# Reshaping a helical minibinder against ClpS

The starting design was a 76-residue minibinder with two helices and no well-defined predicted position on its target, the ATP-dependent Clp protease adapter protein ClpS from Umboniibacter. All structures and outcomes here were computed, with nothing measured at the bench.

Target sequence: MSDELIHFDGSTATLADKPALKKPPMYQVVMHNDDYTPMDFVVDVLMQIFFLDEAAATSVMMAVHQKGKGVAGIYPKDIAETKTMIVNQVAQEHEHPLKCDCEALPDDE

Starting binder: MEEEEEYDDEELEEMMEEAMQFIRQFHRYIKNFLKNPDGPTPEEQQEYRLYLLQFQAAMPMVEDAYRSYFKRYLRQ

The predicted pose of the binder on its target:
Amino acid sequence: MSDELIHFDGSTATLADKPALKKPPMYQVVMHNDDYTPMDFVVDVLMQIFFLDEAAATSVMMAVHQKGKGVAGIYPKDIAETKTMIVNQVAQEHEHPLKCDCEALPDDE
Amino acid sequence: MEEEEEYDDEELEEMMEEAMQFIRQFHRYIKNFLKNPDGPTPEEQQEYRLYLLQFQAAMPMVEDAYRSYFKRYLRQ
């Protein structure tokens, strides 16, 4: 393997030495079931905040309903945490107890 | 649509940096907004709603930047 590509010292990026791309740590956003949040609200959240199409959003909603939780999406940390906060705030504004959290995924190794 | 390789590596880095800066700023804003124990004032709620609309409008582009960056990383 090339040693020049492995060491990230922020080297002389002046030439073709752009900062090497890094694998971002990935987080999944997990949506939790409750007995009160309407299913169509859950689908709307998944479509509008997580950009799932209707079929995918319905599938995740069903997983939440049937299994107690479902994965809404997988993102770098800052994106996952931000979407989590937005879902929880939007749910509170509509007086629904819907909650998400996010958790780190293990690396591919 | 257009070409599959619309962005070179330098453009991807810039897009990723902008996306991450936007996300970090928005994340801090929301985190501080949600810490308010008394809830927001009407002015704060209005500001939050406007900022949330900006976030939602920008997110497809941010996620496209992230996906393009990750695909390039895997090709490295």

Each step made several substitutions in the parent sequence, meaning the best design up to that point.

## Along the two binder helices

Step 1 changed binder leucine 34 to methionine, tyrosine 48 to alanine, leucine 52 to tyrosine and proline 60 to serine, and predicted binding deteriorated. Neither parent nor variant could be placed reliably, so no contacts explained the difference.

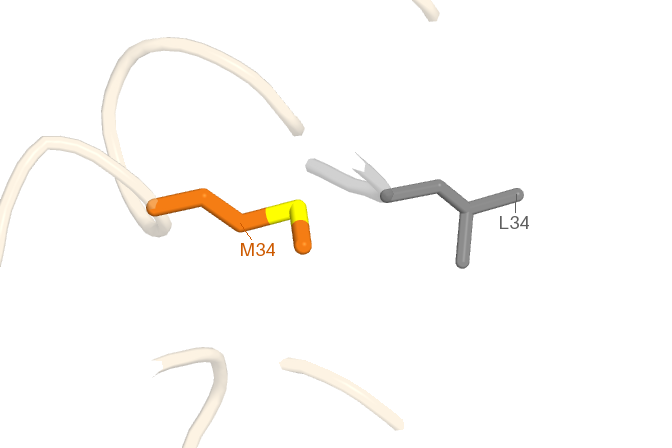
Leucine 34 to methionine, with the old binder laid onto the new pose; old side chains are gray, new ones orange and target residues blue, though none is near enough to draw here. Here and below, any dashes link polar atoms that lie close in one sampled model; the text goes by what most predictions agree on, which may be fewer bonds.

Step 2, proline 60 to glutamine with arginine 72 to tyrosine, appeared to compromise modelled binding. Removing a proline often steadies a helix, but the binder still found no definite site.

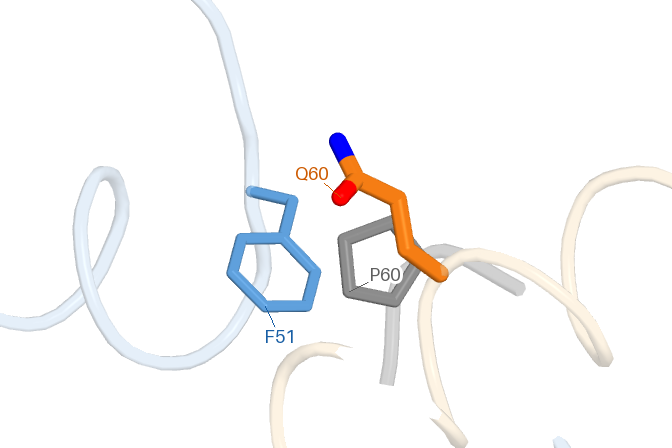
Proline 60 to glutamine, beside target Phe51.

Step 3, arginine 24 to leucine with tyrosine 48 to asparagine, amounted to a predicted downgrade. With one change in each helix, the placement remained too uncertain to interpret.

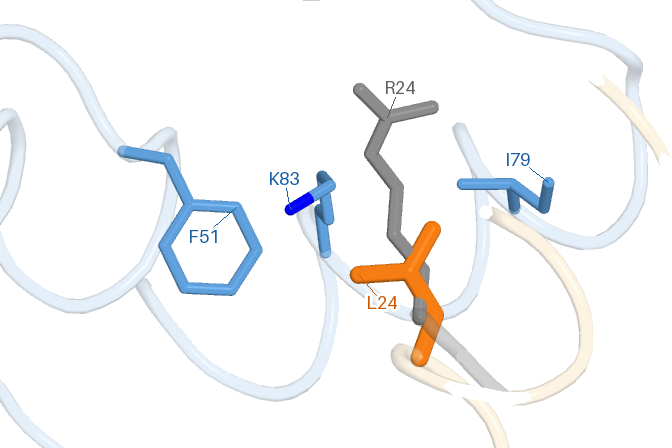
Arginine 24 to leucine near target Phe51, Ile79 and Lys83, with the old binder laid onto the new pose.

After step 4 changed phenylalanine 26 to tyrosine, phenylalanine 55 to glutamate, proline 60 to leucine and phenylalanine 70 to glutamine, the binder showed a loss in expected affinity. Again there was no dependable interface to read, and the starting design remained the parent.

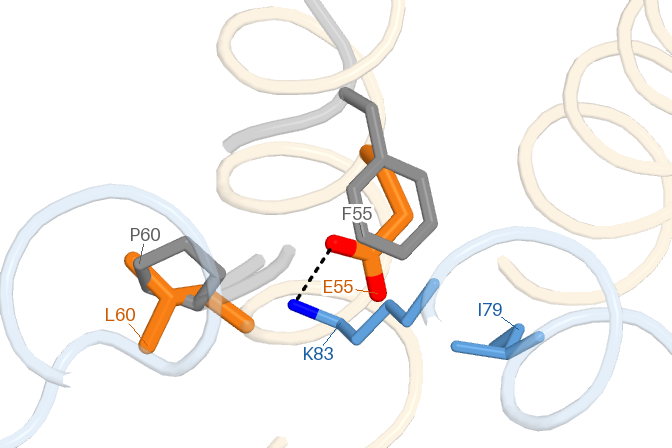
Phenylalanine 55 to glutamate and proline 60 to leucine near target Ile79 and Lys83, with the old binder laid onto the new pose.

The step 5 variant, histidine 27 to lysine with tyrosine 73 to valine, was predicted to engage the target far more strongly than its parent. The binder now settled into a defined position. Its Lys27 formed salt bridges with target Asp78 and Glu81 and lay against Glu81 and Met85, while its Val73 made no consistent contact. Lysine is longer than histidine and more reliably charged, which plausibly suited this acidic patch, although removing the tyrosine may also have mattered. Both substitutions were carried forward.

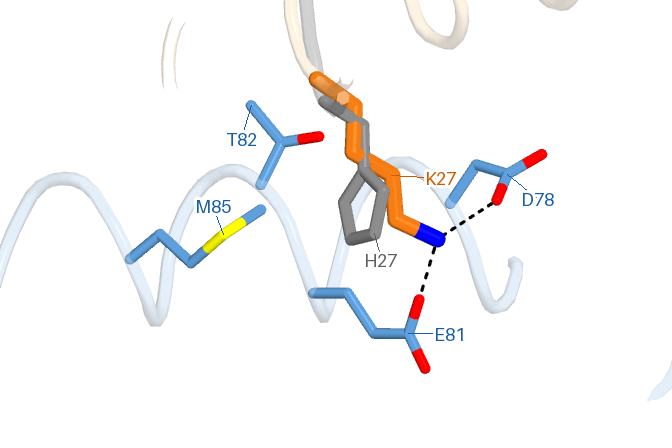
Histidine 27 to lysine, with target Asp78, Glu81, Thr82 and Met85.

## The second binder helix and its target partners

Step 6 changed tyrosine 48 to serine and leucine 52 to lysine, and computed binding weakened. Binder Tyr48 had rested against target Gln89 and hydrogen-bonded to it; the serine bonded to both Gln89 and Glu93. Binder position 52 traded packing against target Ile86 for a salt bridge with Glu93. The binder also shifted, gaining contacts with target Lys22, Lys23 and Ile79, but its Arg24, Phe26 and Gln45 lost their respective links to target Asp78, Thr82 and Glu93. The new polar bonds apparently did not repay those losses.

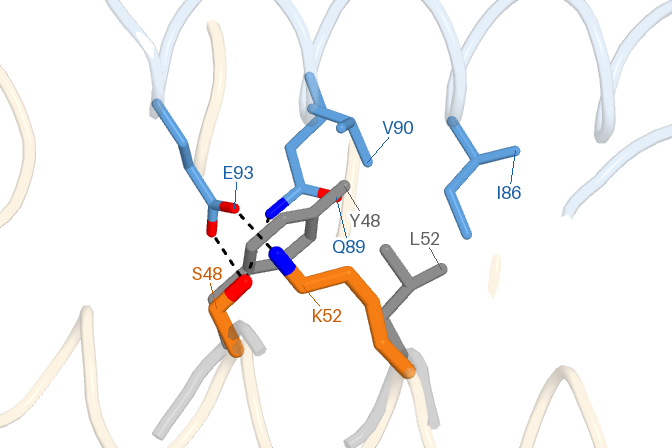
Tyrosine 48 to serine and leucine 52 to lysine near target Ile86, Gln89 and Glu93, with the old binder laid onto the new pose.

Step 7, glutamine 45 to leucine with tyrosine 66 to histidine, appeared to compromise predicted binding severely, leaving the binder without a clear position. Leucine could not supply the hydrogen bond from binder Gln45 to target Glu93, and the smaller, more polar histidine probably covered target Pro76 and Ile79 less well than the tyrosine had.

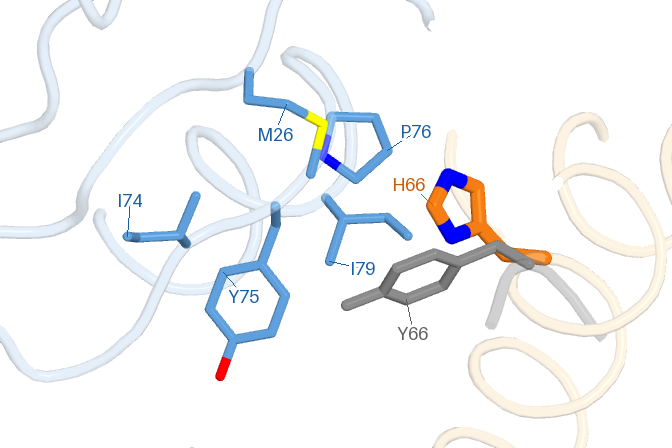
Tyrosine 66 to histidine, with target Met26, Tyr75, Pro76 and Ile79.

Step 8, phenylalanine 55 to leucine with glutamate 63 to glutamine, was a large downgrade in modelled binding. Binder Phe55 had covered target Thr82 and Ile86, while binder Glu63 had leaned on target Phe51 and paired with Lys83. These conservative-looking substitutions removed a ring and a charge, and either loss could explain why the docking became uncertain.

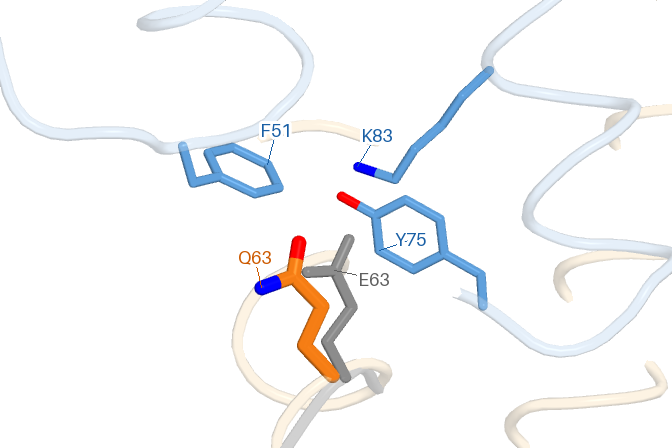
Glutamate 63 to glutamine near target Phe51, Tyr75 and Lys83, with the variant laid onto the parent's pose.

After step 9 changed isoleucine 23 to serine, phenylalanine 55 to asparagine, tyrosine 69 to glutamine and phenylalanine 70 to methionine, expected affinity fell steeply. In the parent, binder Ile23 had met target Asp78 and Ile79, and binder Phe55 had met Thr82 and Ile86. Along the target's N-terminal loop, the tyrosine had only grazed Lys22, while binder Phe70 lay against Lys23 and Pro24. Making two hydrophobic contact residues small and polar was a likely reason that no reliable complex emerged.

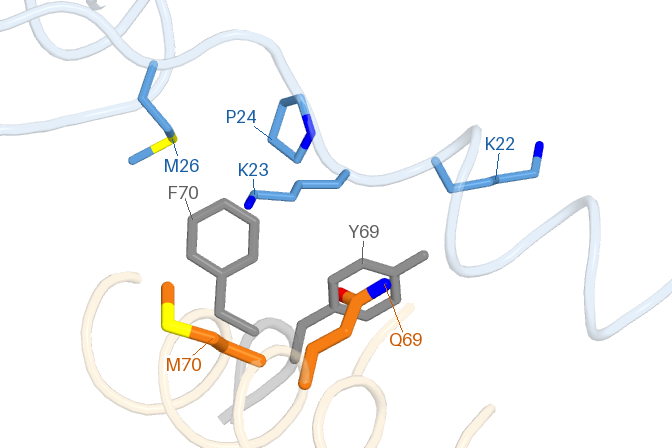
Phenylalanine 70 to methionine and tyrosine 69 to glutamine near target Lys22, Lys23, Pro24 and Met26, with the variant laid onto the parent's pose.

The step 10 variant combined leucine 52 to phenylalanine, glutamate 63 to arginine, tyrosine 66 to glutamine and tyrosine 69 to aspartate, and was predicted to engage far less strongly. Its placement was unresolved. Judging from the parent, the arginine put a positive charge opposite target Lys83, and the glutamine removed the ring over target Pro76 and Ile79. The other substitutions, beside target Ile86 and Lys22, may have contributed.

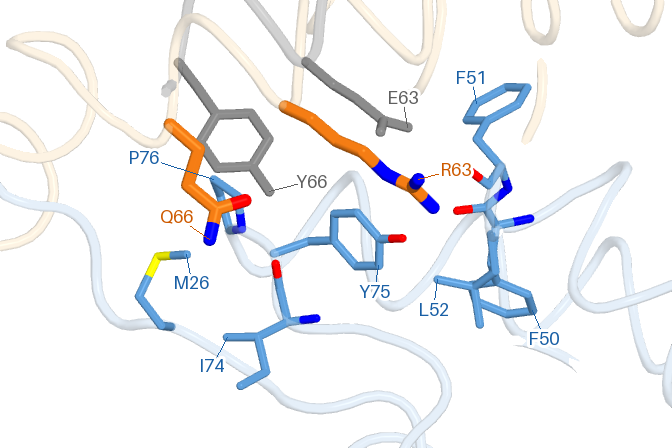
Glutamate 63 to arginine and tyrosine 66 to glutamine near target Met26, Phe51, Tyr75 and Pro76, with the variant laid onto the parent's pose.

Step 11 changed proline 60 to aspartate and glutamate 63 to phenylalanine, and computed binding deteriorated sharply. Both original residues had touched target Phe51, and the variant had no settled position. Aspartate was probably a poor neighbour for that ring, and phenylalanine could not replace the salt bridge to target Lys83.

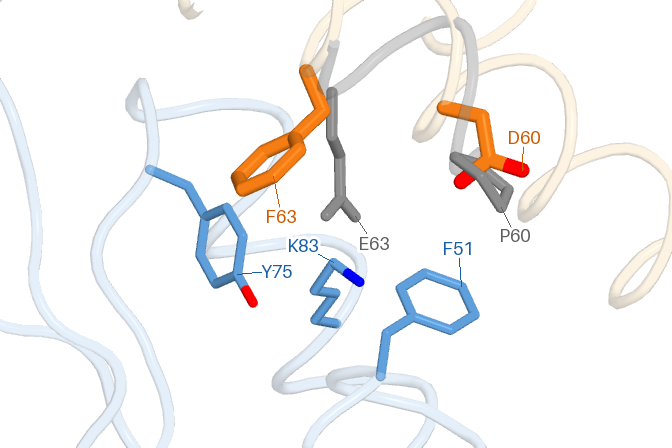
Glutamate 63 to phenylalanine and proline 60 to aspartate near target Phe51, Tyr75 and Lys83, with the variant laid onto the parent's pose.

## The face of the target helix and its flanking loops

Step 12, isoleucine 30 to glutamine with leucine 34 to valine, appeared to damage modelled binding badly. Binder Ile30 had sat on target Met85 and Ile86, and binder Leu34 had reached target Gln89. Added polarity over the hydrophobic pair, or valine's shorter reach and lower helix propensity, could explain why the binder no longer docked clearly.

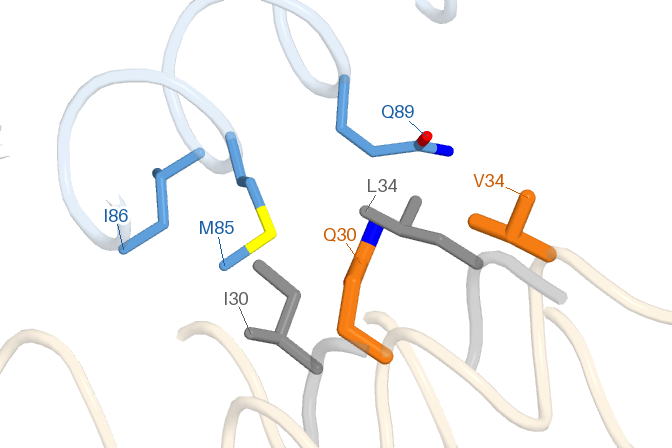
Isoleucine 30 to glutamine and leucine 34 to valine, with target Met85, Ile86 and Gln89.

Step 13, isoleucine 23 to valine with glutamine 56 to leucine, was a large predicted upgrade. Binder Val23 kept the contacts with target Asp78 and Ile79. Binder Gln56 had merely brushed target Gln48, Ile49, Phe51 and Ile86, whereas the leucine packed against Ile49. Elsewhere, binder Asp9 reached target Leu21, binder Met20 met target Ile79, and binder Tyr69 hydrogen-bonded to the backbone of target Lys22. A trimmed side chain and a new hydrophobic contact may together have seated the helices better. This variant became the parent sequence.

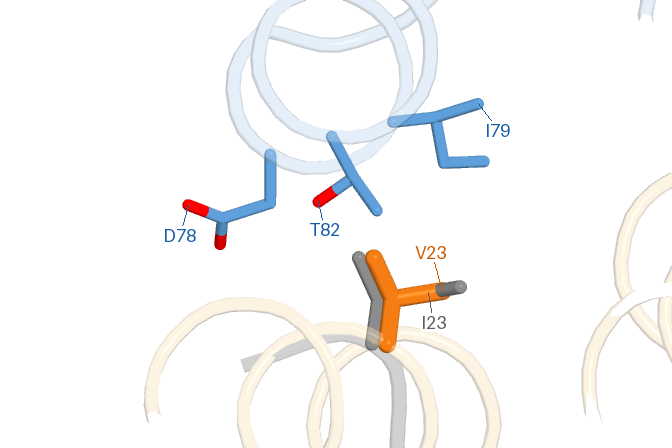
Isoleucine 23 to valine, with target Asp78, Ile79 and Thr82.

After step 14 changed isoleucine 30 to phenylalanine, tyrosine 66 to phenylalanine, serine 68 to valine and phenylalanine 70 to glutamine, the binder showed a gain in expected affinity. Its Phe30 kept target Met85 and Ile86 and extended to Gln89. Its Tyr66 had hydrogen-bonded to the backbone of target Ile74 and touched Tyr75, Pro76 and Ile79; the phenylalanine lay instead among target Pro24, Met26 and Pro76, a nonpolar setting suited to a plain ring.

Binder Gln70 only skimmed target Met26, where the phenylalanine had covered Lys23, Pro24 and Met26, and binder position 68 had no steady partner before or after. Binder Tyr48 moved its packing from target Gln89 to Glu93 and replaced binder Gln45 as the hydrogen-bond partner there. No single substitution could be credited, and all four were carried forward.

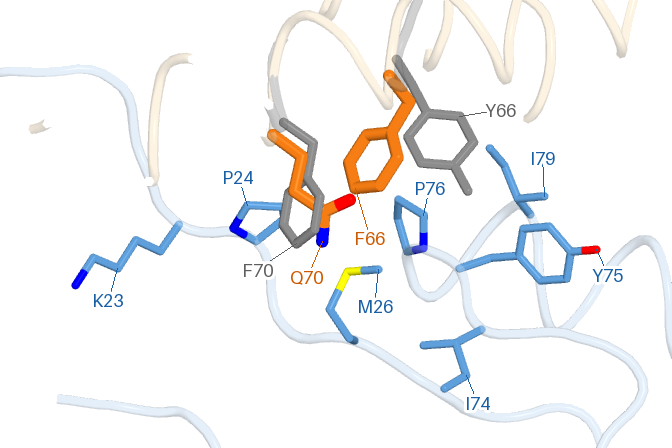
Tyrosine 66 to phenylalanine and phenylalanine 70 to glutamine, with target Lys23, Pro24, Met26, Ile74 and Pro76.

The step 15 variant, valine 23 to alanine with phenylalanine 66 to glutamine, was predicted to engage far less strongly than its parent, and lost its defined position. Alanine was perhaps too short to pack against target Asp78 and Ile79, and glutamine too polar for target Pro24, Met26 and Pro76.

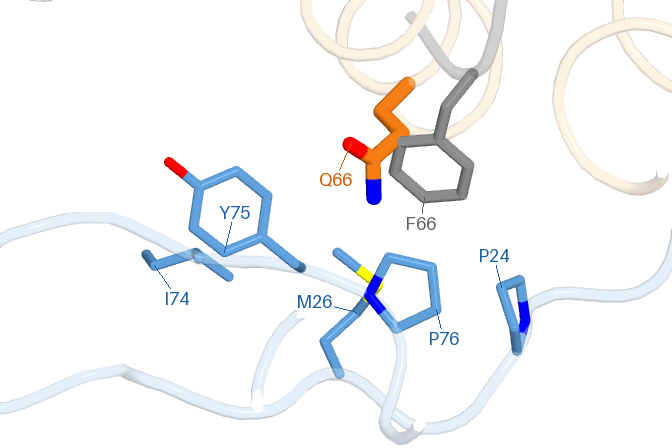
Phenylalanine 66 to glutamine, with target Pro24, Met26 and Pro76.

Step 16 changed valine 23 to phenylalanine, lysine 27 to threonine, tyrosine 48 to histidine and glutamate 63 to glutamine, and modelled binding deteriorated greatly, with no trustworthy placement. The charges that had paired with target Asp78, Glu81 and Lys83 were gone, as was the tyrosine bonded to target Glu93. The new phenylalanine may also have crowded target Asp78 and Ile79.

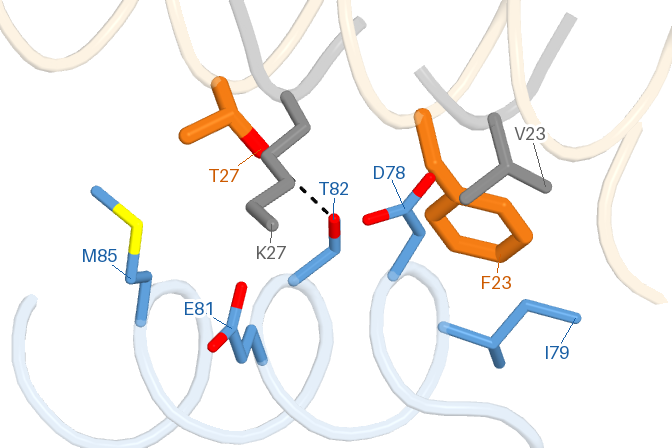
Lysine 27 to threonine and valine 23 to phenylalanine, with target Asp78, Ile79, Glu81, Thr82 and Met85.

Step 17, glutamate 10 to alanine with glutamine 46 to arginine, appeared neutral for predicted binding. Neither original residue had a consistent target partner, which probably explained the tolerance. Binder Ala10 just reached target Pro19, binder Arg46 found no steady contact, and binder Glu63 lost its packing against target Tyr75. The parent sequence was kept.

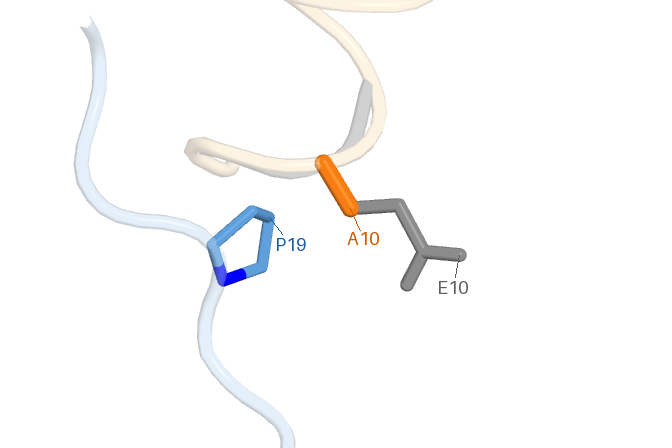
Glutamate 10 to alanine, beside target Pro19.

## The whole interface

The best design came from step 14 and also carried the substitutions of steps 5 and 13. It had a well-defined modelled interface and was predicted to bind far better than the start.

Final binder: MEEEEEYDDEELEEMMEEAMQFVRQFKRYFKNFLKNPDGPTPEEQQEYRLYLLQFLAAMPMVEDAFRVYQKRVLRQ

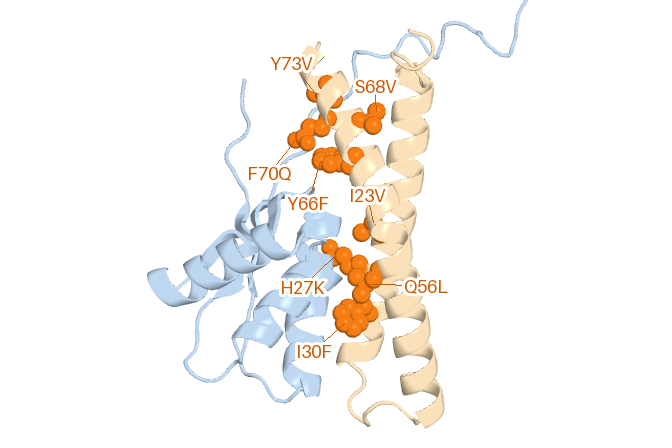
The final complex, with the target pale blue, the binder pale orange and side chains that differ from the start as orange spheres.

The predictions favored a hydrophobic strip over target Ile79, Thr82, Met85 and Ile86, supplied by binder Met20, Val23, Phe26, Phe30, Leu52 and Phe55. Binder Met59 and Pro60 covered target Phe51, and binder Phe66 lay among target Pro24, Met26 and Pro76. A modest branched side chain seemed to suit binder position 23, aromatic rings positions 30, 55 and 66, and possibly leucine position 56.

Around that strip, they favored complementary charges: binder Arg24 and Lys27 at the acidic patch of target Asp78 and Glu81, and binder Glu63 opposite target Lys83. Binder Tyr48 hydrogen-bonded to target Glu93 at one end of the site. At the other, residues near both binder termini gathered around target Leu21, with binder Tyr69 and Gln76 bonding to that loop's backbone.

The predictions disfavored variants that removed the charge at binder position 63, put small or polar residues into the hydrophobic strip, gave position 23 a bulky ring, or placed histidine or glutamine at position 66. Because substitutions always came in groups, each preference remained an inference, best supported where it recurred, as at binder positions 63 and 66.